# Fitting a nanobody to a PilT domain protein

The surface this nanobody covers is largely helical, with nonpolar side chains lying among acidic and polar ones. It belongs to our target, a PilT protein domain protein from Methanomicrobiales.

Target sequence: MFNTSIITNIEFLGWSGHTETGYRKAVEFMSYSRIFSLNKEISEITIDLRRKYKIKLPDAVIAATAINYDLNLITRNEGDFNNIHGLEIYNPFI

Starting nanobody: QVQLVESGGGLVQPGGSLRLSCAASGFTSDPDLMGWYRQAPGKQRELVARFITGYRRNYADSVKGRFTISGDNAKNTVYLQMNSLKPEDTAVYYCNAYLVSPDGPIRVDAYWGQGTQVTVSS

Predicted structure:
């Protein structure tokens, strides 16, 4: 099981470039994930990030989700369906 | 190199108070979030209090009304005032910070201090 944002689920499964077979594989892949929905806390973090940075709303929600739960997330890079990237959390003492 | 250095931990009786400090250095830009987590033996690390730049603060339900997070942005320092301490608050307390890198693929970096022990016992 891996962690994702609801935004990642929407972007990955909603990509118009999927073949029918590719879509079914994508649905199966996402079935093994824990999907975190937007909530008030994540929204507040998202608002702060968007006020500070010129970042797209989907990216801000994904970052805020990772921060809110202190998790690495699997995410799809924008415009590159063939790659899934995790957000990383660094500890400078490891 | 980024460092987070906690201080102010110690041994205290139930009902007592402690003030933790976390000094941050080596950041090239201000952290996006700073906060305090704690970990008791055999337990998962849990959020205690989170201070977002500006006016927003989140607290765990178990400490709400007893603990106060505050900060001095000019000194990159975050404080945790802990009042009405209970034995259940016994844990190693960690300061942390998150830094968002917005260029290219978005990235979140987490930084953690080494922790300071808080022990509440009679």
């Amino acid at each position: 099981m891996f962690n994702t944002s609801i935004i990642t689920n929407i972007e990955f499964l909603g990509w118009s470039g999927h073949t029918e077979t590719g879509y079914r594989k994508a649905v199966e892949f996402m079935s093994y994930s824990r999907i975190f929905s937007l909530n008030k806390e994540i929204s507040e973090i998202t608002i702060d990030l968007r006020r500070k940075y010129k970042i797209k709303l989907p990216d801000a929600v994904i970052a805020a989700t990772a921060i809110n739960y202190d998790l690495n997330l699997i995410t799809r890079n924008e415009g590159d369906f063939n790659n899934i990237h995790g957000l990383e959390i660094y500890n400078p003492f490891i | 190199q980024v460092q987070l250095v906690e201080s102010g931990g110690g041994l205290v009786q139930p009902g007592g108070s402690l003030r933790l400090s976390c000094a941050a250095s080596g950041f090239t830009s201000d952290p996006d979030l700073m906060g305090w987590y704690r970990q008791a033996p055999g337990k998962q690390r849990e959020l205690v209090a989170r201070f977002i730049t500006g006016y927003r603060r989140n607290y765990a339900d178990s400490v709400k009304g007893r603990f106060t997070i505050s900060g001095d942005n000019a000194k990159n320092t975050v404080y945790l005032q802990m009042n009405s301490l209970k034995p259940e608050d016994t844990a190693v307390y960690y300061c942390n910070a998150y830094l968002v890198s917005p260029d290219g693929p978005i990235r979140v970096d987490a930084y953690w201090g080494q922790g300071t022990q808080v022990t509440v016992s009679s």

Residues are numbered sequentially along each chain, without an antibody numbering scheme. Every structure and binding verdict here comes from computation, not experiment.

At the start, the binder's CDR1 sits by target L49, K52 and Y53, and CDR2 faces target E44, D48 and N68. CDR3 runs across target Y53, A63 and I67. Each mutant is made from the best design so far and compared with it.

## 1. Position 56

We begin with R to H at position 56, in CDR2. The arginine forms a salt bridge with target D48, and packs on and hydrogen-bonds to target E44. Is the prediction a gain, a loss or a wash?

A wash, so the starting design stays. Histidine still lies against target E44 and hydrogen-bonds to target D48, while binder N58 picks up a bond to target E44. These contacts may make up for the salt bridge.

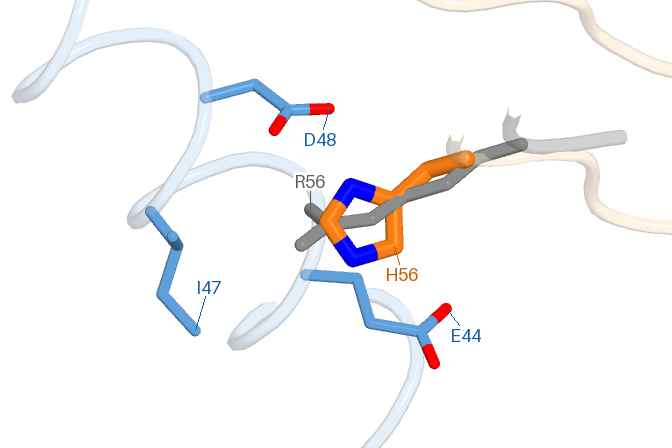
R to H at position 56 near target E44 and D48, with the old side chain gray, the new one orange and target residues blue. Here and below, any dashes link polar atoms that lie close in one sampled model; some don't hold up in repeat predictions, and the text doesn't count them.

## 2. Positions 102, 106 and 109

In CDR3, take P to V at position 102, I to L at 106 and D to N at 109. The old residues rest on target Y53, on D59 and A63, and on Y90, respectively. Should we expect weaker binding?

No, about the same, and nothing is kept. The pose shifts: binder V102 adds target I55 and binder L106 adds target L73, but position 109 lets go. Gains and losses may cancel.

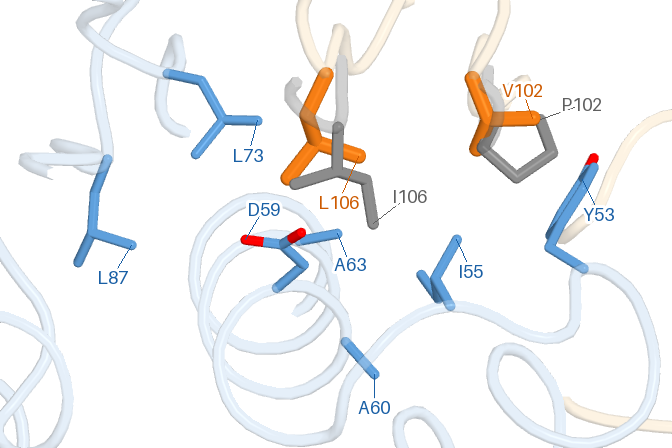
I to L at position 106 and P to V at 102, with target Y53, I55, D59 and L73.

## 3. Positions 33, 56 and 102

Now combine L to V at position 33, R to H at 56 and P to V at 102. The CDR1 leucine touches target I45 and I67, the arginine target E44 and D48, and the proline target Y53. If we can afford only predicted improvements, does this qualify?

It does, and becomes the best design so far. Binder V33 keeps target I67, H56 keeps target E44, and V102 spans target Y53 and I55. Binder I52 now reaches target I45, and N58 bonds to target E44. The smaller residue at 33 may let its neighbours settle, though that edit is never tested alone.

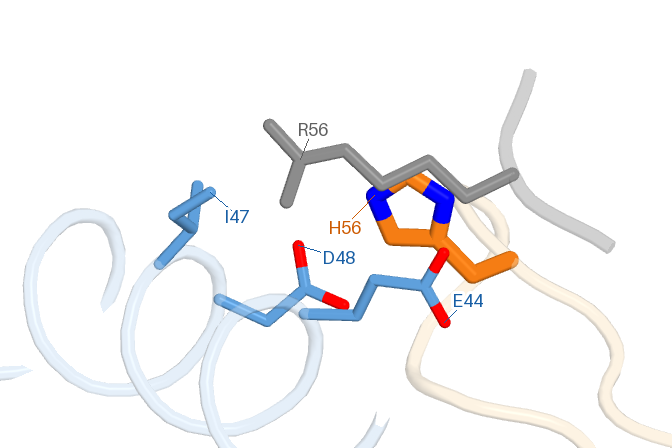
R to H at position 56, with target E44, I47 and D48.

## 4. Positions 99, 109 and 110

Next come L to F at position 99, D to T at 109 and A to N at 110. None of these CDR3 residues now touches the target steadily. Does predicted binding rise, fall or hold?

It falls, and we drop the mutant. Binder N110 gains a hydrogen bond to target D70 and the pose moves. The contacts do not explain the loss.

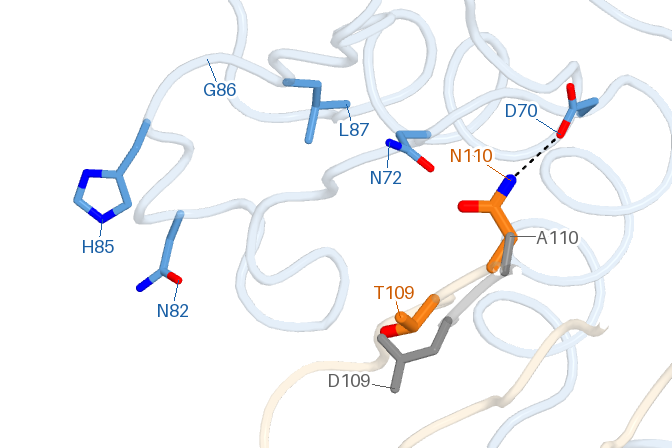
A to N at position 110 and D to T at 109, with target D70, N72 and H85.

## 5. Position 50

Consider R to S at position 50, in CDR2. The arginine lies against target I45 and hydrogen-bonds to the side chain and backbone of target N68. Should the mutant bind worse?

Yes, far worse by prediction, with no reliable placement on the target. Serine is probably too short to cover the isoleucine or reach the asparagine. R50 stays.

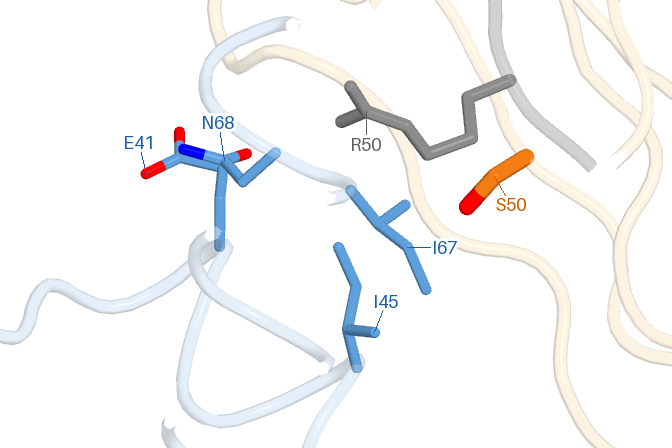
R to S at position 50, with target I45, I67 and N68.

## 6. Positions 32, 52 and 106

Try D to Y at position 32, I to K at 52 and I to Y at 106. The aspartate pairs with target K52 and hydrogen-bonds to target Y53. Binder I52 touches target I45 and D48, and I106 touches target I55 and D59. Does this earn a place?

No. Predicted binding drops sharply and no convincing complex emerges. Losing the salt bridge or crowding the interface with rings could each be responsible.

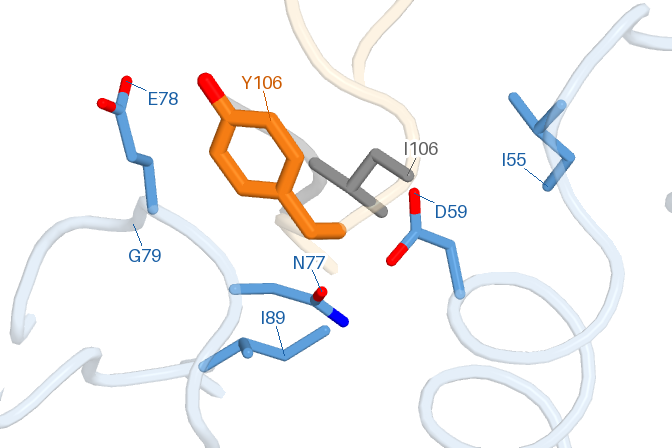
I to Y at position 106, laid onto the earlier design's pose, with target I55 and D59.

## 7. Positions 100, 102 and 106

Here we make V to I at position 100, V to K at 102 and I to Q at 106. The old side chains together cover target L49, Y53, I55 and D59. Gain, loss or wash?

A predicted loss, so we move on. In a shifted pose, binder I100 keeps target Y53 but loses L49, K102 finds no steady partner, and Q106 moves to target I62. Polar side chains probably suit this largely nonpolar patch poorly.

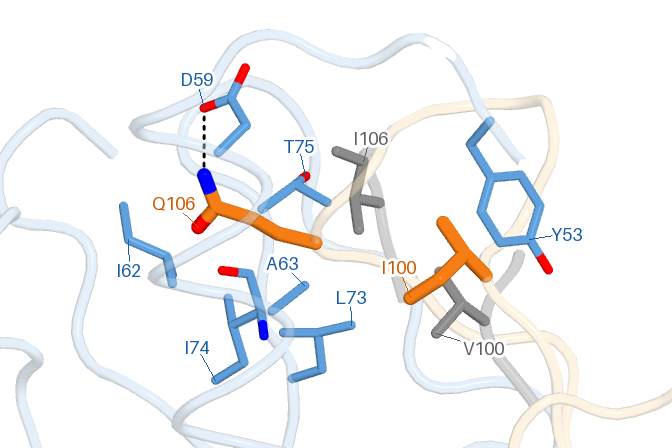
I to Q at position 106 and V to I at 100, with target Y53, D59 and I62.

## 8. Positions 50, 52 and 58

In CDR2, take R to N at position 50, I to V at 52 and N to S at 58. The arginine holds target I45 and N68, the isoleucine target I45 and D48, and the asparagine target E41 and E44. Would you expect weaker binding?

Yes, the prediction is much weaker, and the pose is uncertain. Every edit shortens a contacting side chain. Given mutant 5, losing R50 could be enough.

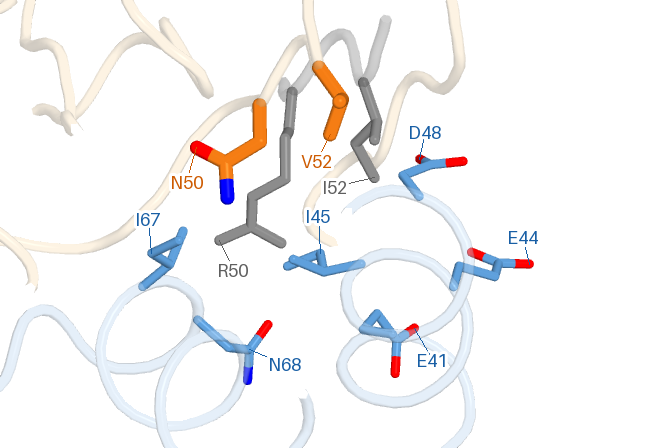
I to V at position 52 and R to N at 50, with target I45, D48 and N68.

## 9. Position 109

D to R at position 109 reverses the charge of a CDR3 residue with no steady target contact. Does it qualify as an improvement?

No, predicted binding is flat, and the aspartate stays. The arginine only grazes target Y90, so charge here seems to matter little.

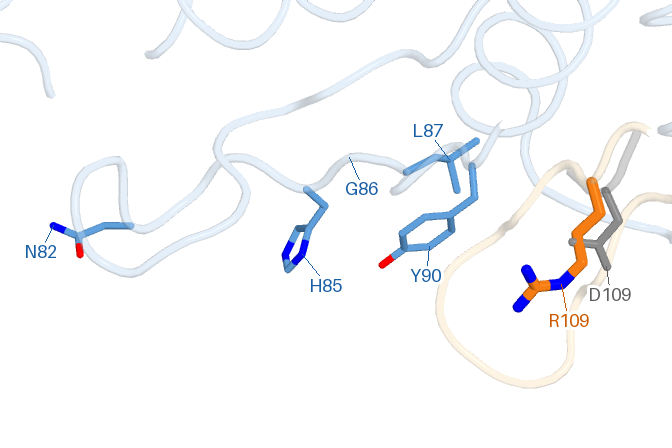
D to R at position 109, with target H85, L87 and Y90.

## 10. Positions 52, 55 and 98

Now try I to K at position 52, Y to Q at 55 and Y to L at 98. Binder I52 touches target I45 and D48, while Y55 brushes target R51. Binder Y98 rests on target I67 and hydrogen-bonds to target D70. Up, down or level?

Down, in the prediction, so nothing carries forward. The pose shifts, and the new lysine touches target I45 without pairing with target D48. The glutamine has no steady contact. Leucine keeps target I67 but has no hydroxyl for target D70, a plausible part of the cost.

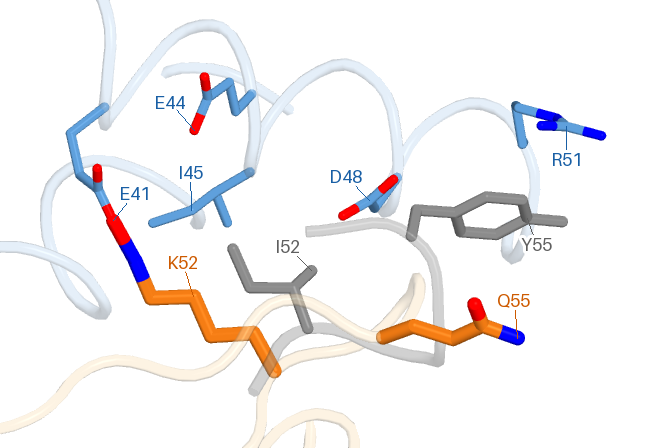
I to K at position 52 and Y to Q at 55, with target I45, D48 and R51.

## 11. Positions 55, 102 and 109

Take Y to F at position 55, V to I at 102 and D to T at 109. The tyrosine skims target R51, the valine sits on target Y53 and I55, and the aspartate has no steady partner. Should binding suffer?

No, it is predicted to be about the same, and we keep what we had. Isoleucine covers the same pair as valine, while the other new residues stay clear. Either branched hydrophobe seems to serve at 102.

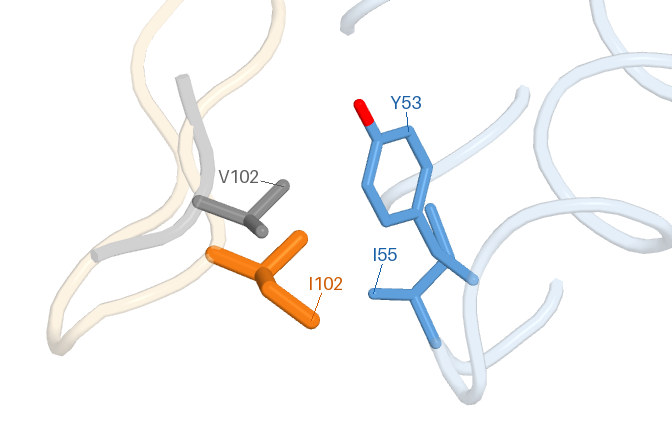
V to I at position 102, with target Y53 and I55.

## 12. Positions 30, 102 and 105

Next are D to S at position 30, V to N at 102 and P to G at 105. The aspartate makes a backbone hydrogen bond with target K52, the valine covers target Y53 and I55, and the proline has no steady contact. Is this worth keeping?

No, predicted binding declines. Binder S30 only brushes target K52, and N102 trades its packing for a bond to the backbone of target K54. The pose moves, bringing CDR3 against target D80, I84 and H85. Lost nonpolar contact and a floppier loop may both contribute.

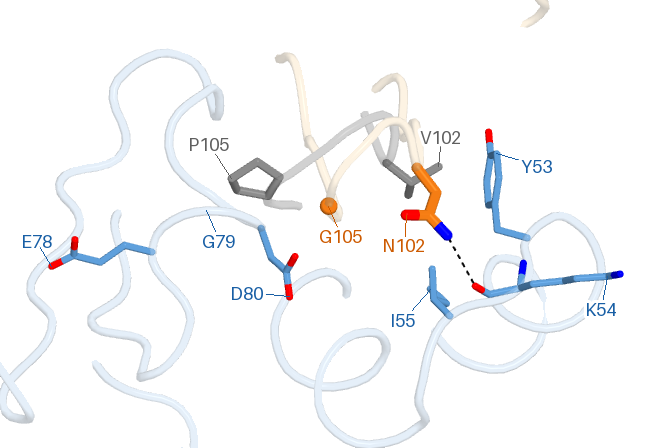
V to N at position 102 and P to G at 105, with target Y53, K54, I55 and D80.

## 13. Position 106

Consider I to L at position 106, where the isoleucine touches target I55 and D59. Gain, loss or wash?

A predicted gain, and our new best design so far. Leucine keeps target D59 and exchanges target I55 for L73 and H85. It branches farther from the backbone, which may suit this spot. The same edit was part of the wash in mutant 2, so context seems to count.

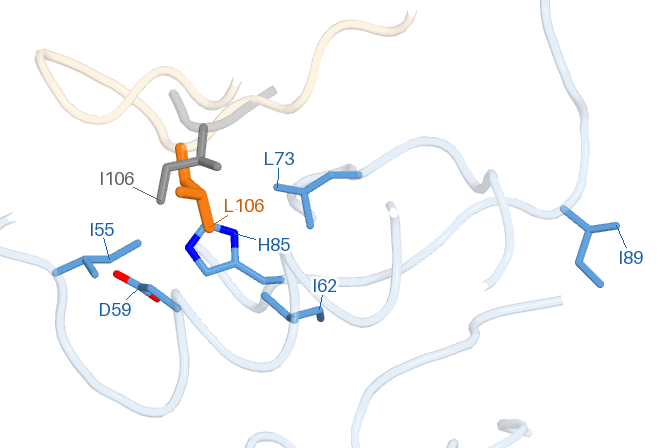
I to L at position 106, with target I55, D59, L73 and H85.

## 14. Positions 57, 99 and 106

Now make R to G at position 57, L to V at 99 and L to I at 106. Binder R57 has no steady contact, L99 grazes target Y53, and L106 meets target D59, L73 and H85. Should this bind worse?

Yes, by prediction, and we discard it. Binder I106 retains only target D59, and D30 loses its bond to target K52. This fits a preference for leucine at 106, though the other edits may add to the loss.

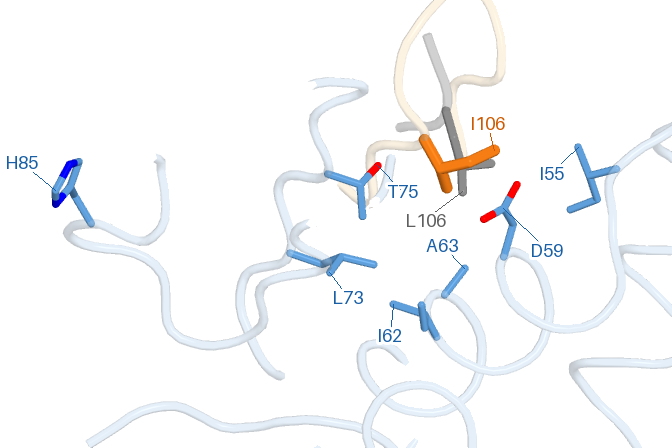
L to I at position 106, with target D59, L73 and H85.

## 15. Positions 32, 100 and 108

Try D to W at position 32, V to Y at 100 and V to Q at 108. The aspartate bonds to target K52 and Y53. Binder V100 lies on target L49 and Y53, and V108 on target A63, I67 and L73. Does this make the cut?

No. The prediction is far worse, without a trustworthy pose. The rings may not fit where small residues sat, the salt bridge is forfeited, and glutamine brings an amide to a nonpolar patch. We cannot separate these costs.

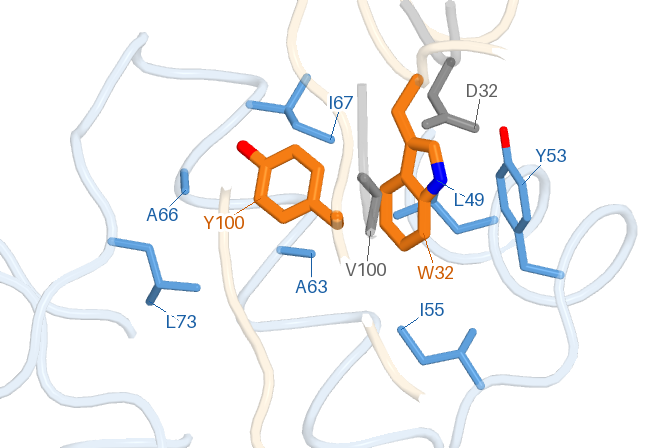
D to W at position 32 and V to Y at 100, with target L49 and Y53.

## 16. Positions 50, 99 and 106

Take R to F at position 50, L to H at 99 and L to K at 106. The arginine engages target I45 and N68. Binder L99 skims target Y53, and L106 rests on target D59, L73 and H85. Better, worse or unchanged?

Far worse in the model, which cannot place the binder with confidence. Phenylalanine cannot replace arginine's hydrogen bonds, and lysine may sit badly against target L73. We keep none of it.

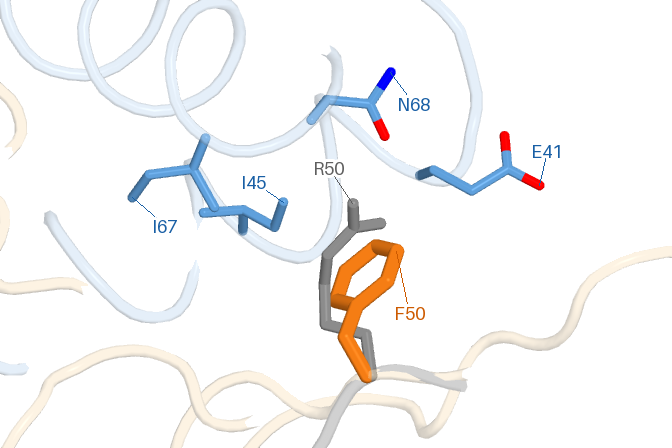
R to F at position 50, laid onto the earlier design's pose, with target I45 and N68.

## 17. Positions 30, 52 and 55

Here are D to T at position 30, I to T at 52 and Y to G at 55. The aspartate has a backbone bond to target K52, the isoleucine touches target I45 and D48, and the tyrosine has no steady partner. Should we expect weaker binding?

No, it is predicted to be stronger, and all three edits carry forward. Binder T30 preserves the backbone bond, and T52 hydrogen-bonds to target D48. A hydroxyl plausibly suits that carboxylate better than a hydrocarbon does. G55 makes no steady contact but may ease the CDR2 turn. No edit can claim sole credit.

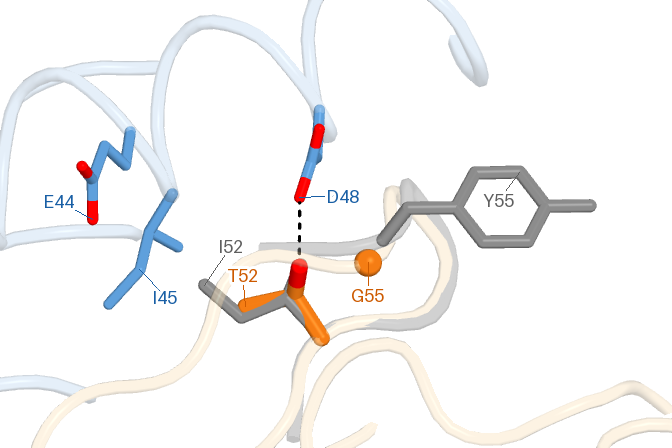
I to T at position 52 and Y to G at 55, with target E44, I45 and D48.

## 18. Positions 33, 56 and 102

Consider V to L at position 33, H to S at 56 and V to P at 102. The old residues touch target I67, E44, and Y53 with I55, respectively. Does this qualify as an improvement?

No, predicted binding falls steeply. Binder L33 regains target I45, S56 bonds to target D48, and P102 loses target I55. As the pose shifts, binder R50 leaves target I45, G54 loses a backbone bond to target D48, and L106 leaves target H85. The larger leucine may displace its neighbours, but the edits are not tested separately.

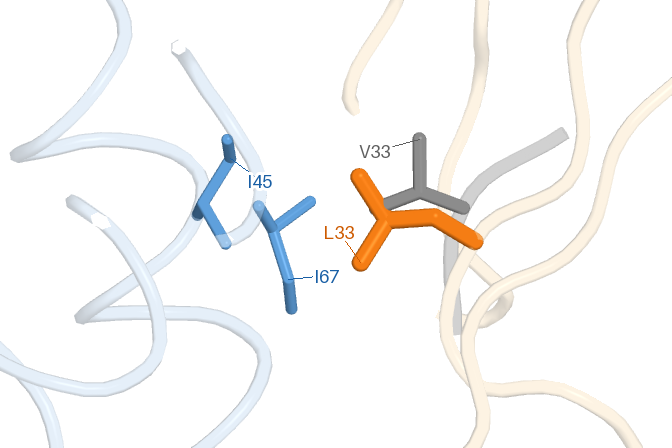
V to L at position 33, with target I45 and I67.

## The best design

Mutant 17 is the best overall, combining its edits with those of mutants 3 and 13. It is predicted to bind far better than the start, with moderate confidence in the modelled interface.

Final nanobody: QVQLVESGGGLVQPGGSLRLSCAASGFTSTPDVMGWYRQAPGKQRELVARFTTGGHRNYADSVKGRFTISGDNAKNTVYLQMNSLKPEDTAVYYCNAYLVSVDGPLRVDAYWGQGTQVTVSS

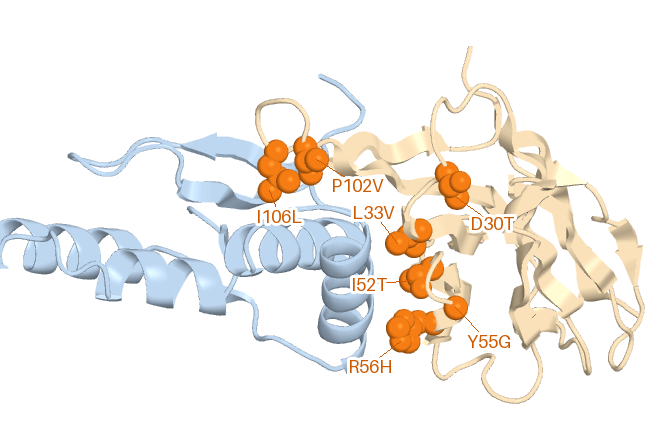
The final complex, with the target pale blue, the binder pale orange and the side chains that differ from the start as orange spheres.

## What this target wants

The predictions favor arginine at binder position 50, reaching over target I45 to N68. This is the clearest requirement, since replacing it alone is very costly. They also favor polar partners for the target's charged residues: binder D32 for K52, T52 for D48, N58 for E44 and Y98 for D70. That evidence comes from combined edits and is less direct.

For the nonpolar surface, the predictions favor modest aliphatic side chains. Binder V33 and V108 cover target I67, V100 covers target L49 and Y53, and valine or isoleucine at 102 covers target Y53 and I55. Leucine at 106 reaches target L73 and H85. Position 109 appears tolerant.

Avoid replacing R50, and be wary of large rings at 32, 100 or 106 and of polar or charged side chains at 102, 106 or 108. Every mutant carrying such an edit is predicted to bind worse.